Nanobody substitutions against an archaeal pyridoxamine 5'-phosphate oxidase family protein

The target was an archaeal pyridoxamine 5'-phosphate oxidase family protein: MDVQKIPAMERKEYDAFIANQYMSRIAFKGDYPYVAPFLYVFNGKFIYFLSTRYGKKVELVKSDPQVAVEIEDYSSDMSEYRFVTLQGCINEVDNASEKLEVRQMFIELIRKNNLSPNILAALGHSPQDPLESLLKEETSIVWKLVDVQEIVALKSS

The starting nanobody, numbered sequentially along its chain, was: QVQLQESGGGLVQAGGSLRLSCTYSGQLHAFDSVGWFRQAPGKERETVATISDTGRVKQYADAVKGRFTISRDNAKDTVYLEMNSLKPEDTAVYYCASGVRLRGRLIVENWGQGTQVTVSS

A model of the two together, with the target as the first chain:
Amino acid sequence: MDVQKIPAMERKEYDAFIANQYMSRIAFKGDYPYVAPFLYVFNGKFIYFLSTRYGKKVELVKSDPQVAVEIEDYSSDMSEYRFVTLQGCINEVDNASEKLEVRQMFIELIRKNNLSPNILAALGHSPQDPLESLLKEETSIVWKLVDVQEIVALKSS
Amino acid sequence: QVQLQESGGGLVQAGGSLRLSCTYSGQLHAFDSVGWFRQAPGKERETVATISDTGRVKQYADAVKGRFTISRDNAKDTVYLEMNSLKPEDTAVYYCASGVRLRGRLIVENWGQGTQVTVSS
């Protein structure tokens, strides 16, 4: 008896799915796997994150940039679901115009989705500051996912 | 849509060297890998080498390890295959291709037209 397989998303489907979500989870290599949530933006080419400048996740990326990124969405009764996992590497973005563009995308993401100022703390910024504080680099760094070597993209039938 | 154009094929003596170039137009992104494939007469098309978007991850077929080097220059939208110590059995049409790694397999989405490499004894 063959096990029934969950349907896969094709490239156009998972690209659209990634473009329409904003929450992810990143799994980092360590003595044990370490998993932390990350808000992200997707410009059609790269997935980008803002990280605080310090902490366990930053140390782990410096030791080994290989990560897994998971993105999911599902209805409350699980009748509809989409799951994507991508395996690749985290690079810190150094190009000034690229960093500015990404930080502007995070501002627009927060505005478009009416996200609470509380999300600013998760991005390494103060919830009391205006959204434009995301353009400042003192407390956060821009990461991007590169060298993707594996994608698993599944959906409800 | 990505379009791929190979160049650099030709006739070379055994032991010689060639460099193939693959220039692409359209937008590749972080999910894409680029690779070189070859097809000898009467044989199935086989993977020669692949390279990740930053160039840090490279894979080679056993038959070419140590002799061939894949590289890329993203400022020029070009992927290279440096072929050294060529043997008559390297004779084939060489294809550039792009695609994604989905569930452990490279799923080719775009093929170039191919360039002939002939290695004479």
């Amino acid at each position: 008896m063959d096990v029934q397989k969950i349907p896969a998303m094709e490239r156009k489907e998972y690209d659209a799915f990634i473009a329409n979500q904003y929450m992810s989870r990143i799994a980092f290599k360590g003595d044990y796997p370490y998993v932390a949530p990350f808000l992200y933006v997707f410009n059609g080419k790269f997935i980008y994150f803002l990280s605080t400048r310090y902490g366990k996740k930053v140390e782990l990326v410096k030791s080994d940039p290989q990560v897994a990124v998971e993105i999911e969405d599902y209805s409350s009764d699980m009748s509809e679901y989409r799951f994507v996992t991508l395996q690749g590497c985290i690079n810190e973005v150094d190009n000034a115009s690229e960093k500015l563009e990404v930080r502007q995308m995070f501002i627009e993401l927060i505005r478009k989705n009416n996200l609470s100022p509380n999300i600013l703390a998760a991005l390494g910024h103060s919830p009391q500051d205006p959204l434009e504080s995301l353009l400042k680099e003192e407390t956060s760094i821009v990461w991007k996912l590169v060298d993707v070597q594996e994608i698993v993209a599944l959906k409800s039938s | 849509q990505v379009q791929l154009q190979e160049s650099g094929g030709g006739l070379v003596q055994a032991g010689g060297s060639l460099r193939l170039s693959c220039t692409y137009s359209g937008q590749l992104h972080a999910f894409d890998s680029v690779g070189w494939f070859r097809q000898a007469p009467g044989k199935e098309r086989e993977t020669v080498a692949t390279i990740s978007d930053t160039g840090r991850v490279k894979q080679y077929a056993d038959a070419v390890k140590g002799r061939f080097t894949i590289s890329r220059d993203n400022a020029k939208d070009t992927v290279y295959l440096e072929m050294n110590s060529l043997k008559p059995e390297d004779t084939a049409v060489y294809y550039c291709a792009s695609g994604v790694r989905l569930r452990g397999r490279l799923i080719v989405e775009n093929w170039g037209q191919g360039t002939q490499v002939t290695v004479s004894s």

Every structure and binding outcome described here came from prediction, and none was measured.

Candidate 1. Substituting A to V at position 30, in the binder's CDR1, was predicted to be damaging. Alanine had rested against target F46 and shared a backbone-to-backbone hydrogen bond with target K45. The valine variant could not be placed reliably, so crowding by its branched side chain was only a possible explanation. Alanine stayed.

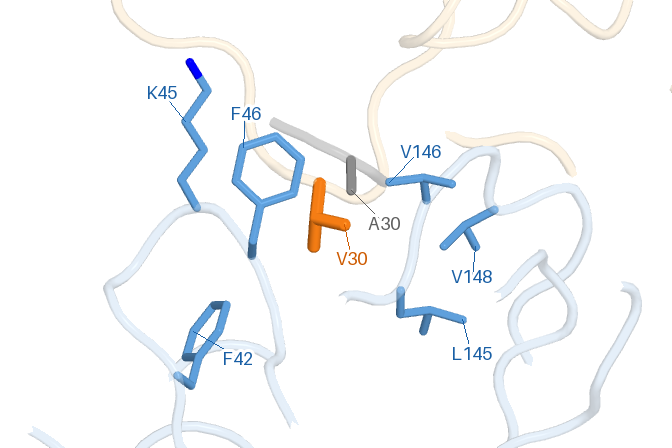
A to V at position 30 near target K45 and F46, with the old side chain gray, the new one orange and target residues blue. Throughout, dashed lines are the polar contacts of just the one model drawn; some don't hold up in repeat predictions, and the text doesn't count them.

Candidate 2. In CDR2, T to I at position 54 was predicted to destabilize the complex. Threonine had touched target V146 and D147, hydrogen bonding to D147 through both backbone and side chain. Isoleucine gave no dependable binding geometry, but it lacks a hydroxyl, which plausibly mattered beside that carboxylate. Threonine was kept.

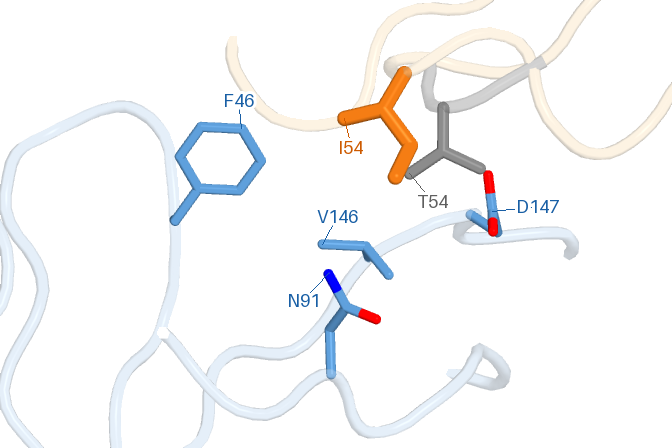
T to I at position 54, with target V146 and D147.

Candidate 3. The prediction for R to Y at position 56, also in CDR2, was a less stable complex. Arginine had made a hydrogen bond to target N91 and a salt bridge with target D147. Tyrosine's contacts were uncertain, though a neutral ring could not have replaced the charge pairing. Arginine remained.

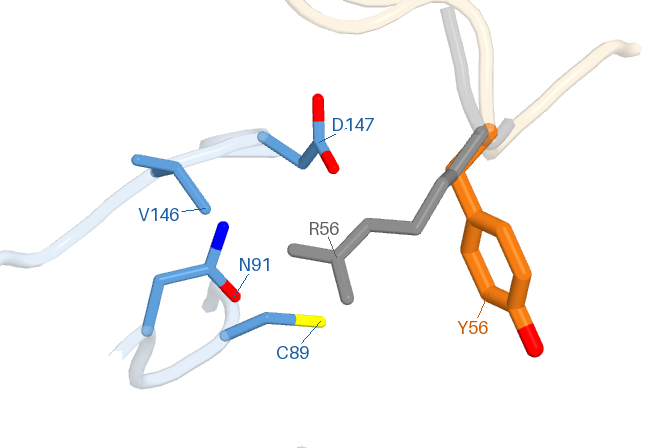
R to Y at position 56, with target N91 and D147.

Candidate 4. T to K at position 54 was predicted to be severely damaging and was dropped. Lysine offered a charge opposite to target D147, yet no trustworthy arrangement emerged. Together with the isoleucine result, this suggested that the site favored threonine's compact shape and hydrogen bond over either hydrophobic bulk or a long, charged chain.

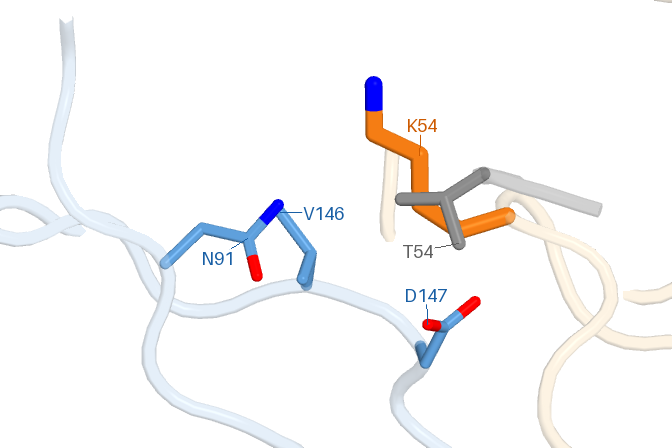
T to K at position 54, with target N91, V146 and D147.

Candidate 5. In CDR1, F to G at position 31 was predicted to be tolerated. Phenylalanine had nestled among the target's hydrophobic I18, I47, L86, V148 and I151, whereas glycine only grazed V148. Binder L102 gained contact with target Y14, perhaps compensating, but the contacts did not really explain why losing the ring cost so little. With no gain, phenylalanine stayed.

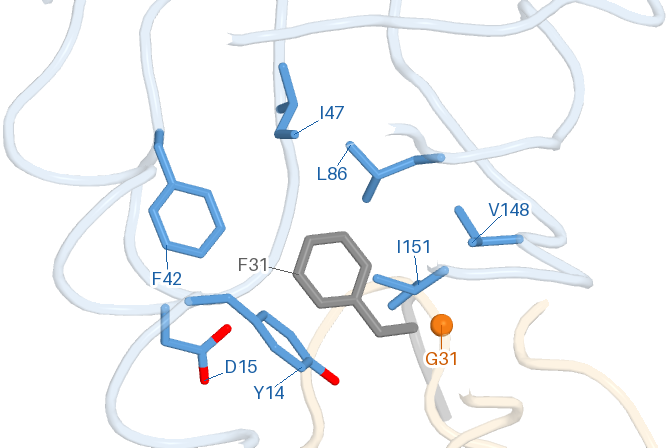
F to G at position 31, with target Y14, I47, L86, V148 and I151.

Candidate 6. S to P at position 33, in CDR1, left predicted stability about the same. Neither residue touched the target consistently, which probably explained the indifference, although binder V57 picked up contact with target D147. The starting sequence was still the best design so far.

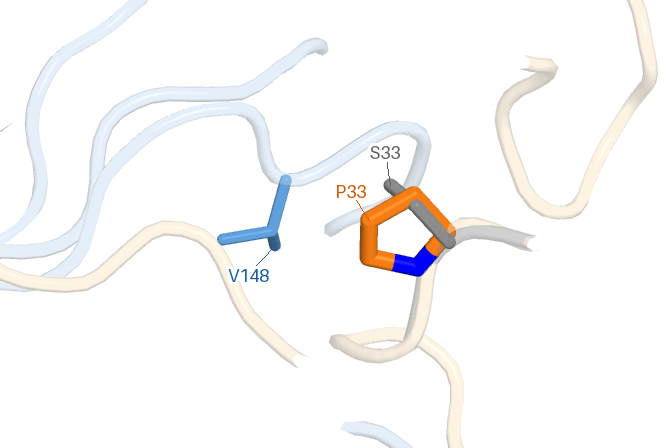
S to P at position 33, with target V148.

Candidate 7. A damaging effect was predicted for S to E at position 52, in CDR2. Serine had lain against target D147 and hydrogen bonded to it. The glutamate variant had no reliable placement; a longer, negatively charged side chain may have both crowded and repelled that aspartate. It was set aside.

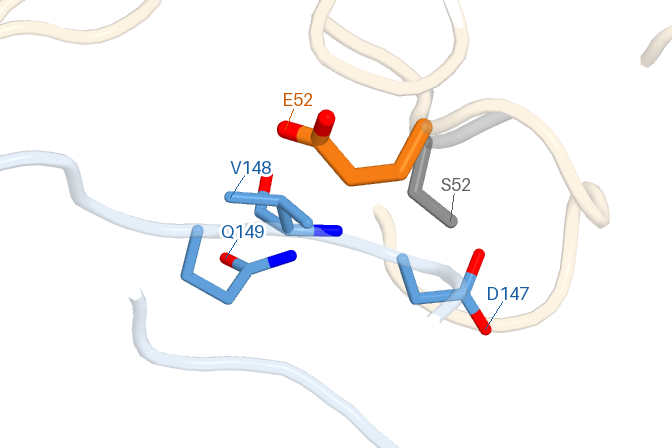
S to E at position 52, with target D147, V148 and Q149.

Candidate 8. S to G at position 52 was predicted to stabilize the complex greatly. Glycine gave up serine's hydrogen bond and only brushed target D147 and Q149, but nearby binder residues gained contacts. D53 added a backbone hydrogen bond to target D147, V57 settled against the same residue, and Q59 hydrogen bonded to target Q149. Removing the side chain probably gave CDR2 the room or flexibility to fit more closely. This became the best design so far.

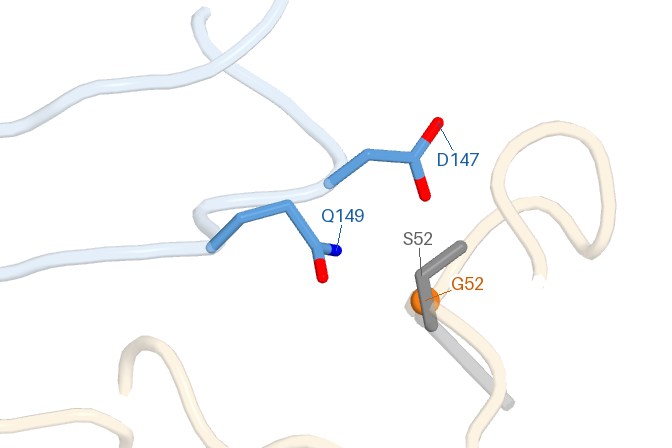
S to G at position 52, with target D147 and Q149.

Candidate 9. Against that new design, G to L at position 52 was predicted to be damaging. Leucine made fuller contact with target D147 and Q149, but binder D53 lost its packing against target V146, and binder R56 its hydrogen bond to target N91. CDR1 also traded contact with target F42 for contacts with G44, K45 and F46. As with glutamate, bulk here seemed to disturb the surrounding fit, and glycine was retained.

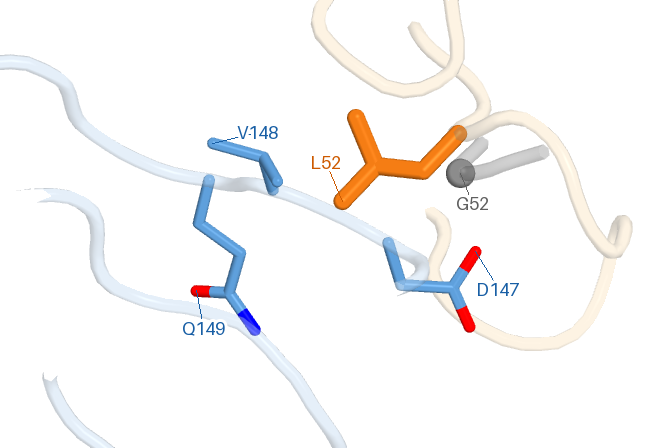
G to L at position 52, with target D147, V148 and Q149.

Candidate 10. G to K at position 55, in CDR2, was predicted to destabilize the complex sharply. Glycine had scarcely reached target D147, and the lysine variant could not be positioned with confidence, so contacts did not explain the loss. The loop may have needed a backbone conformation that glycine adopts easily. Glycine stayed.

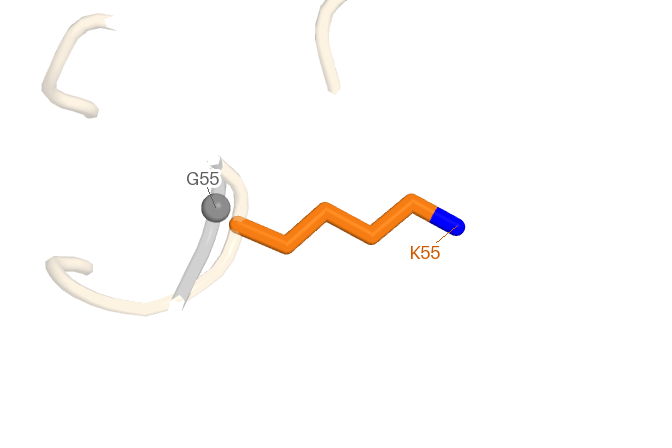
G to K at position 55, with no target residue near enough to be drawn.

Candidate 11. In CDR1, F to W at position 31 was predicted to be damaging. Tryptophan kept all of phenylalanine's hydrophobic partners, which now included target F42, and added a hydrogen bond to target D15. However, binder H29 and A30 rearranged their contacts, and binder Q59 lost its hydrogen bond to target Q149. The larger ring may have shifted the binder at a cost the new bonds could not repay, and it was not kept.

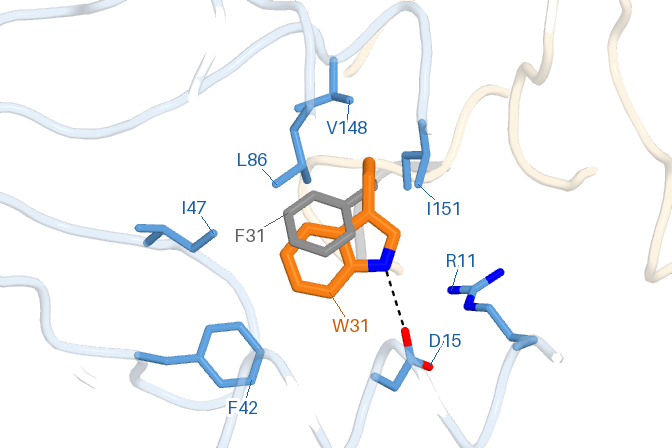
F to W at position 31, with target D15, F42, I47, L86, V148 and I151.

Candidate 12. H to L at position 29, in CDR1, was predicted to be advantageous. Both side chains lay against target R11. Elsewhere, binder L28 gained a backbone hydrogen bond to target K45, while binder R101 lost contact with target Q149. Leucine may have better suited the arginine's aliphatic stem or helped seat the loop. It was carried forward alongside G52.

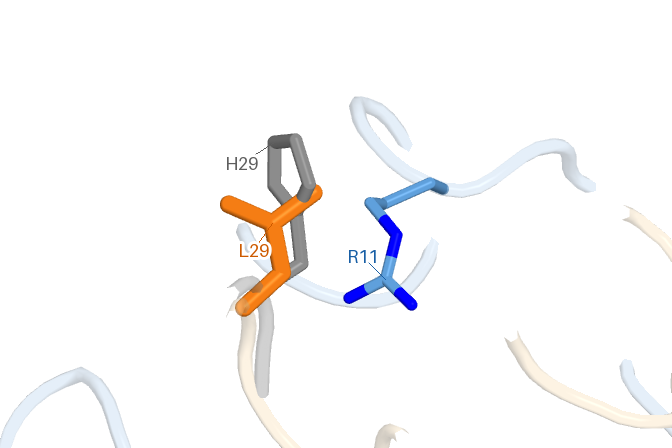
H to L at position 29, with target R11.

Candidate 13. In CDR3, R to N at position 103 was predicted to stabilize the complex. Arginine had touched target A8 and V152 and made a backbone hydrogen bond to target E150. Asparagine gave these up, kept the backbone-to-backbone bond with target I151, and hydrogen bonded to the backbone of target A153. Binder R101 also gained a salt bridge with target E150, and binder F31 reached target Y14. The short amide apparently suited this target strand, and it joined the best design so far.

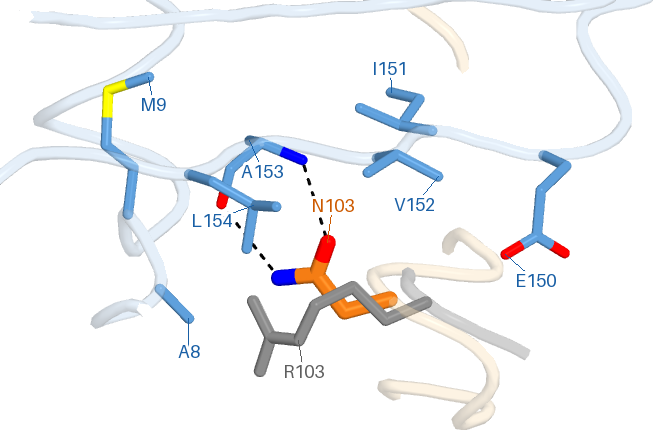
R to N at position 103, with target A8, E150, I151, V152 and A153.

Candidate 14. For F to Y at position 31, the predicted effect was damaging. Tyrosine still met target I47, L86, V148 and I151 but lost Y14, I18 and F42, and the salt bridge between binder R101 and target E150 disappeared. Its hydroxyl was probably hard to accommodate in this largely nonpolar patch. Phenylalanine remained.

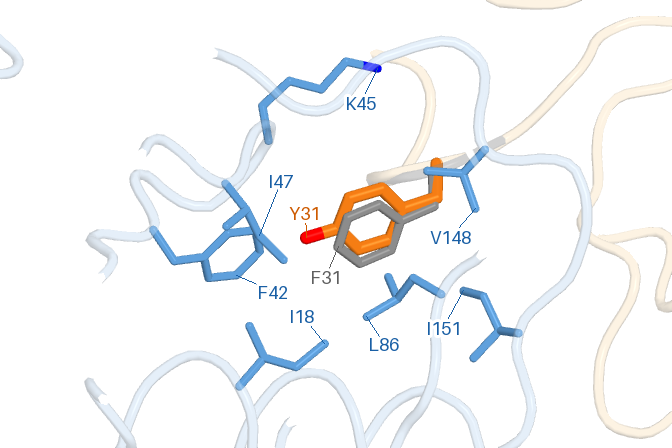
F to Y at position 31, with target I18, F42, I47, L86, V148 and I151.

Candidate 15. D to E at position 32, in CDR1, was predicted to be tolerated, with no clear change. Aspartate had formed a salt bridge with target R11, which glutamate hardly touched, and binder E109 also stopped packing against that arginine. The remaining salt bridge from E109 may have cushioned the loss. Aspartate was kept.

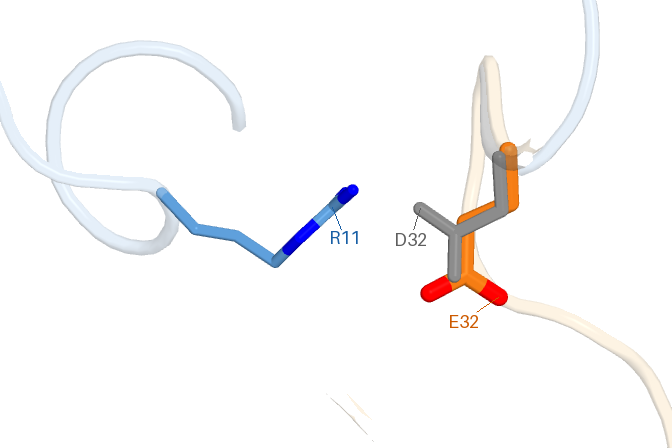
D to E at position 32, with target R11.

The best design overall combined S to G at position 52, H to L at position 29 and R to N at position 103. Its interface was modelled with confidence, and its complex was predicted to be far more stable than the starting one.

Its sequence was: QVQLQESGGGLVQAGGSLRLSCTYSGQLLAFDSVGWFRQAPGKERETVATIGDTGRVKQYADAVKGRFTISRDNAKDTVYLEMNSLKPEDTAVYYCASGVRLNGRLIVENWGQGTQVTVSS

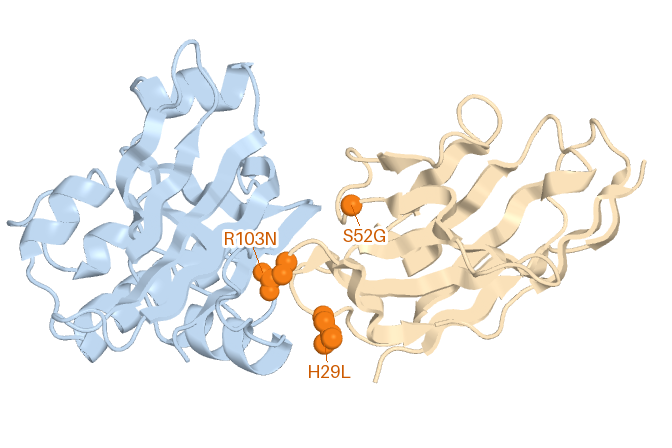
The whole final complex, with the target pale blue, the binder pale orange and side chains differing from the start as orange spheres.

Around target D147, the predictions favored a compact CDR2 with specific polar partners. Glycine was preferred at binder positions 52 and 55, threonine with its hydroxyl at 54, and positively charged arginine at 56. Every enlargement tried at 52, 54 or 55 was predicted to be damaging, even when it brought a positive charge toward the aspartate.

In CDR1, they favored leucine at 29 against target R11, a small alanine at 30, and phenylalanine at 31 in the hydrophobic patch around target I47, L86, V148 and I151. Because glycine was tolerated at 31, the evidence for avoiding larger, more polar rings was stronger than the evidence for needing a ring at all. Either acidic residue served at 32.

In CDR3, they favored a short polar asparagine at 103 that could hydrogen bond to the target strand, accompanied by salt bridges from binder R101 to target E150 and from binder E109 to target R11, although neither of those positions was varied. Across the interface, the predictions favored side chains that let neighboring residues engage, and tended to penalize added bulk even when it made new contacts of its own.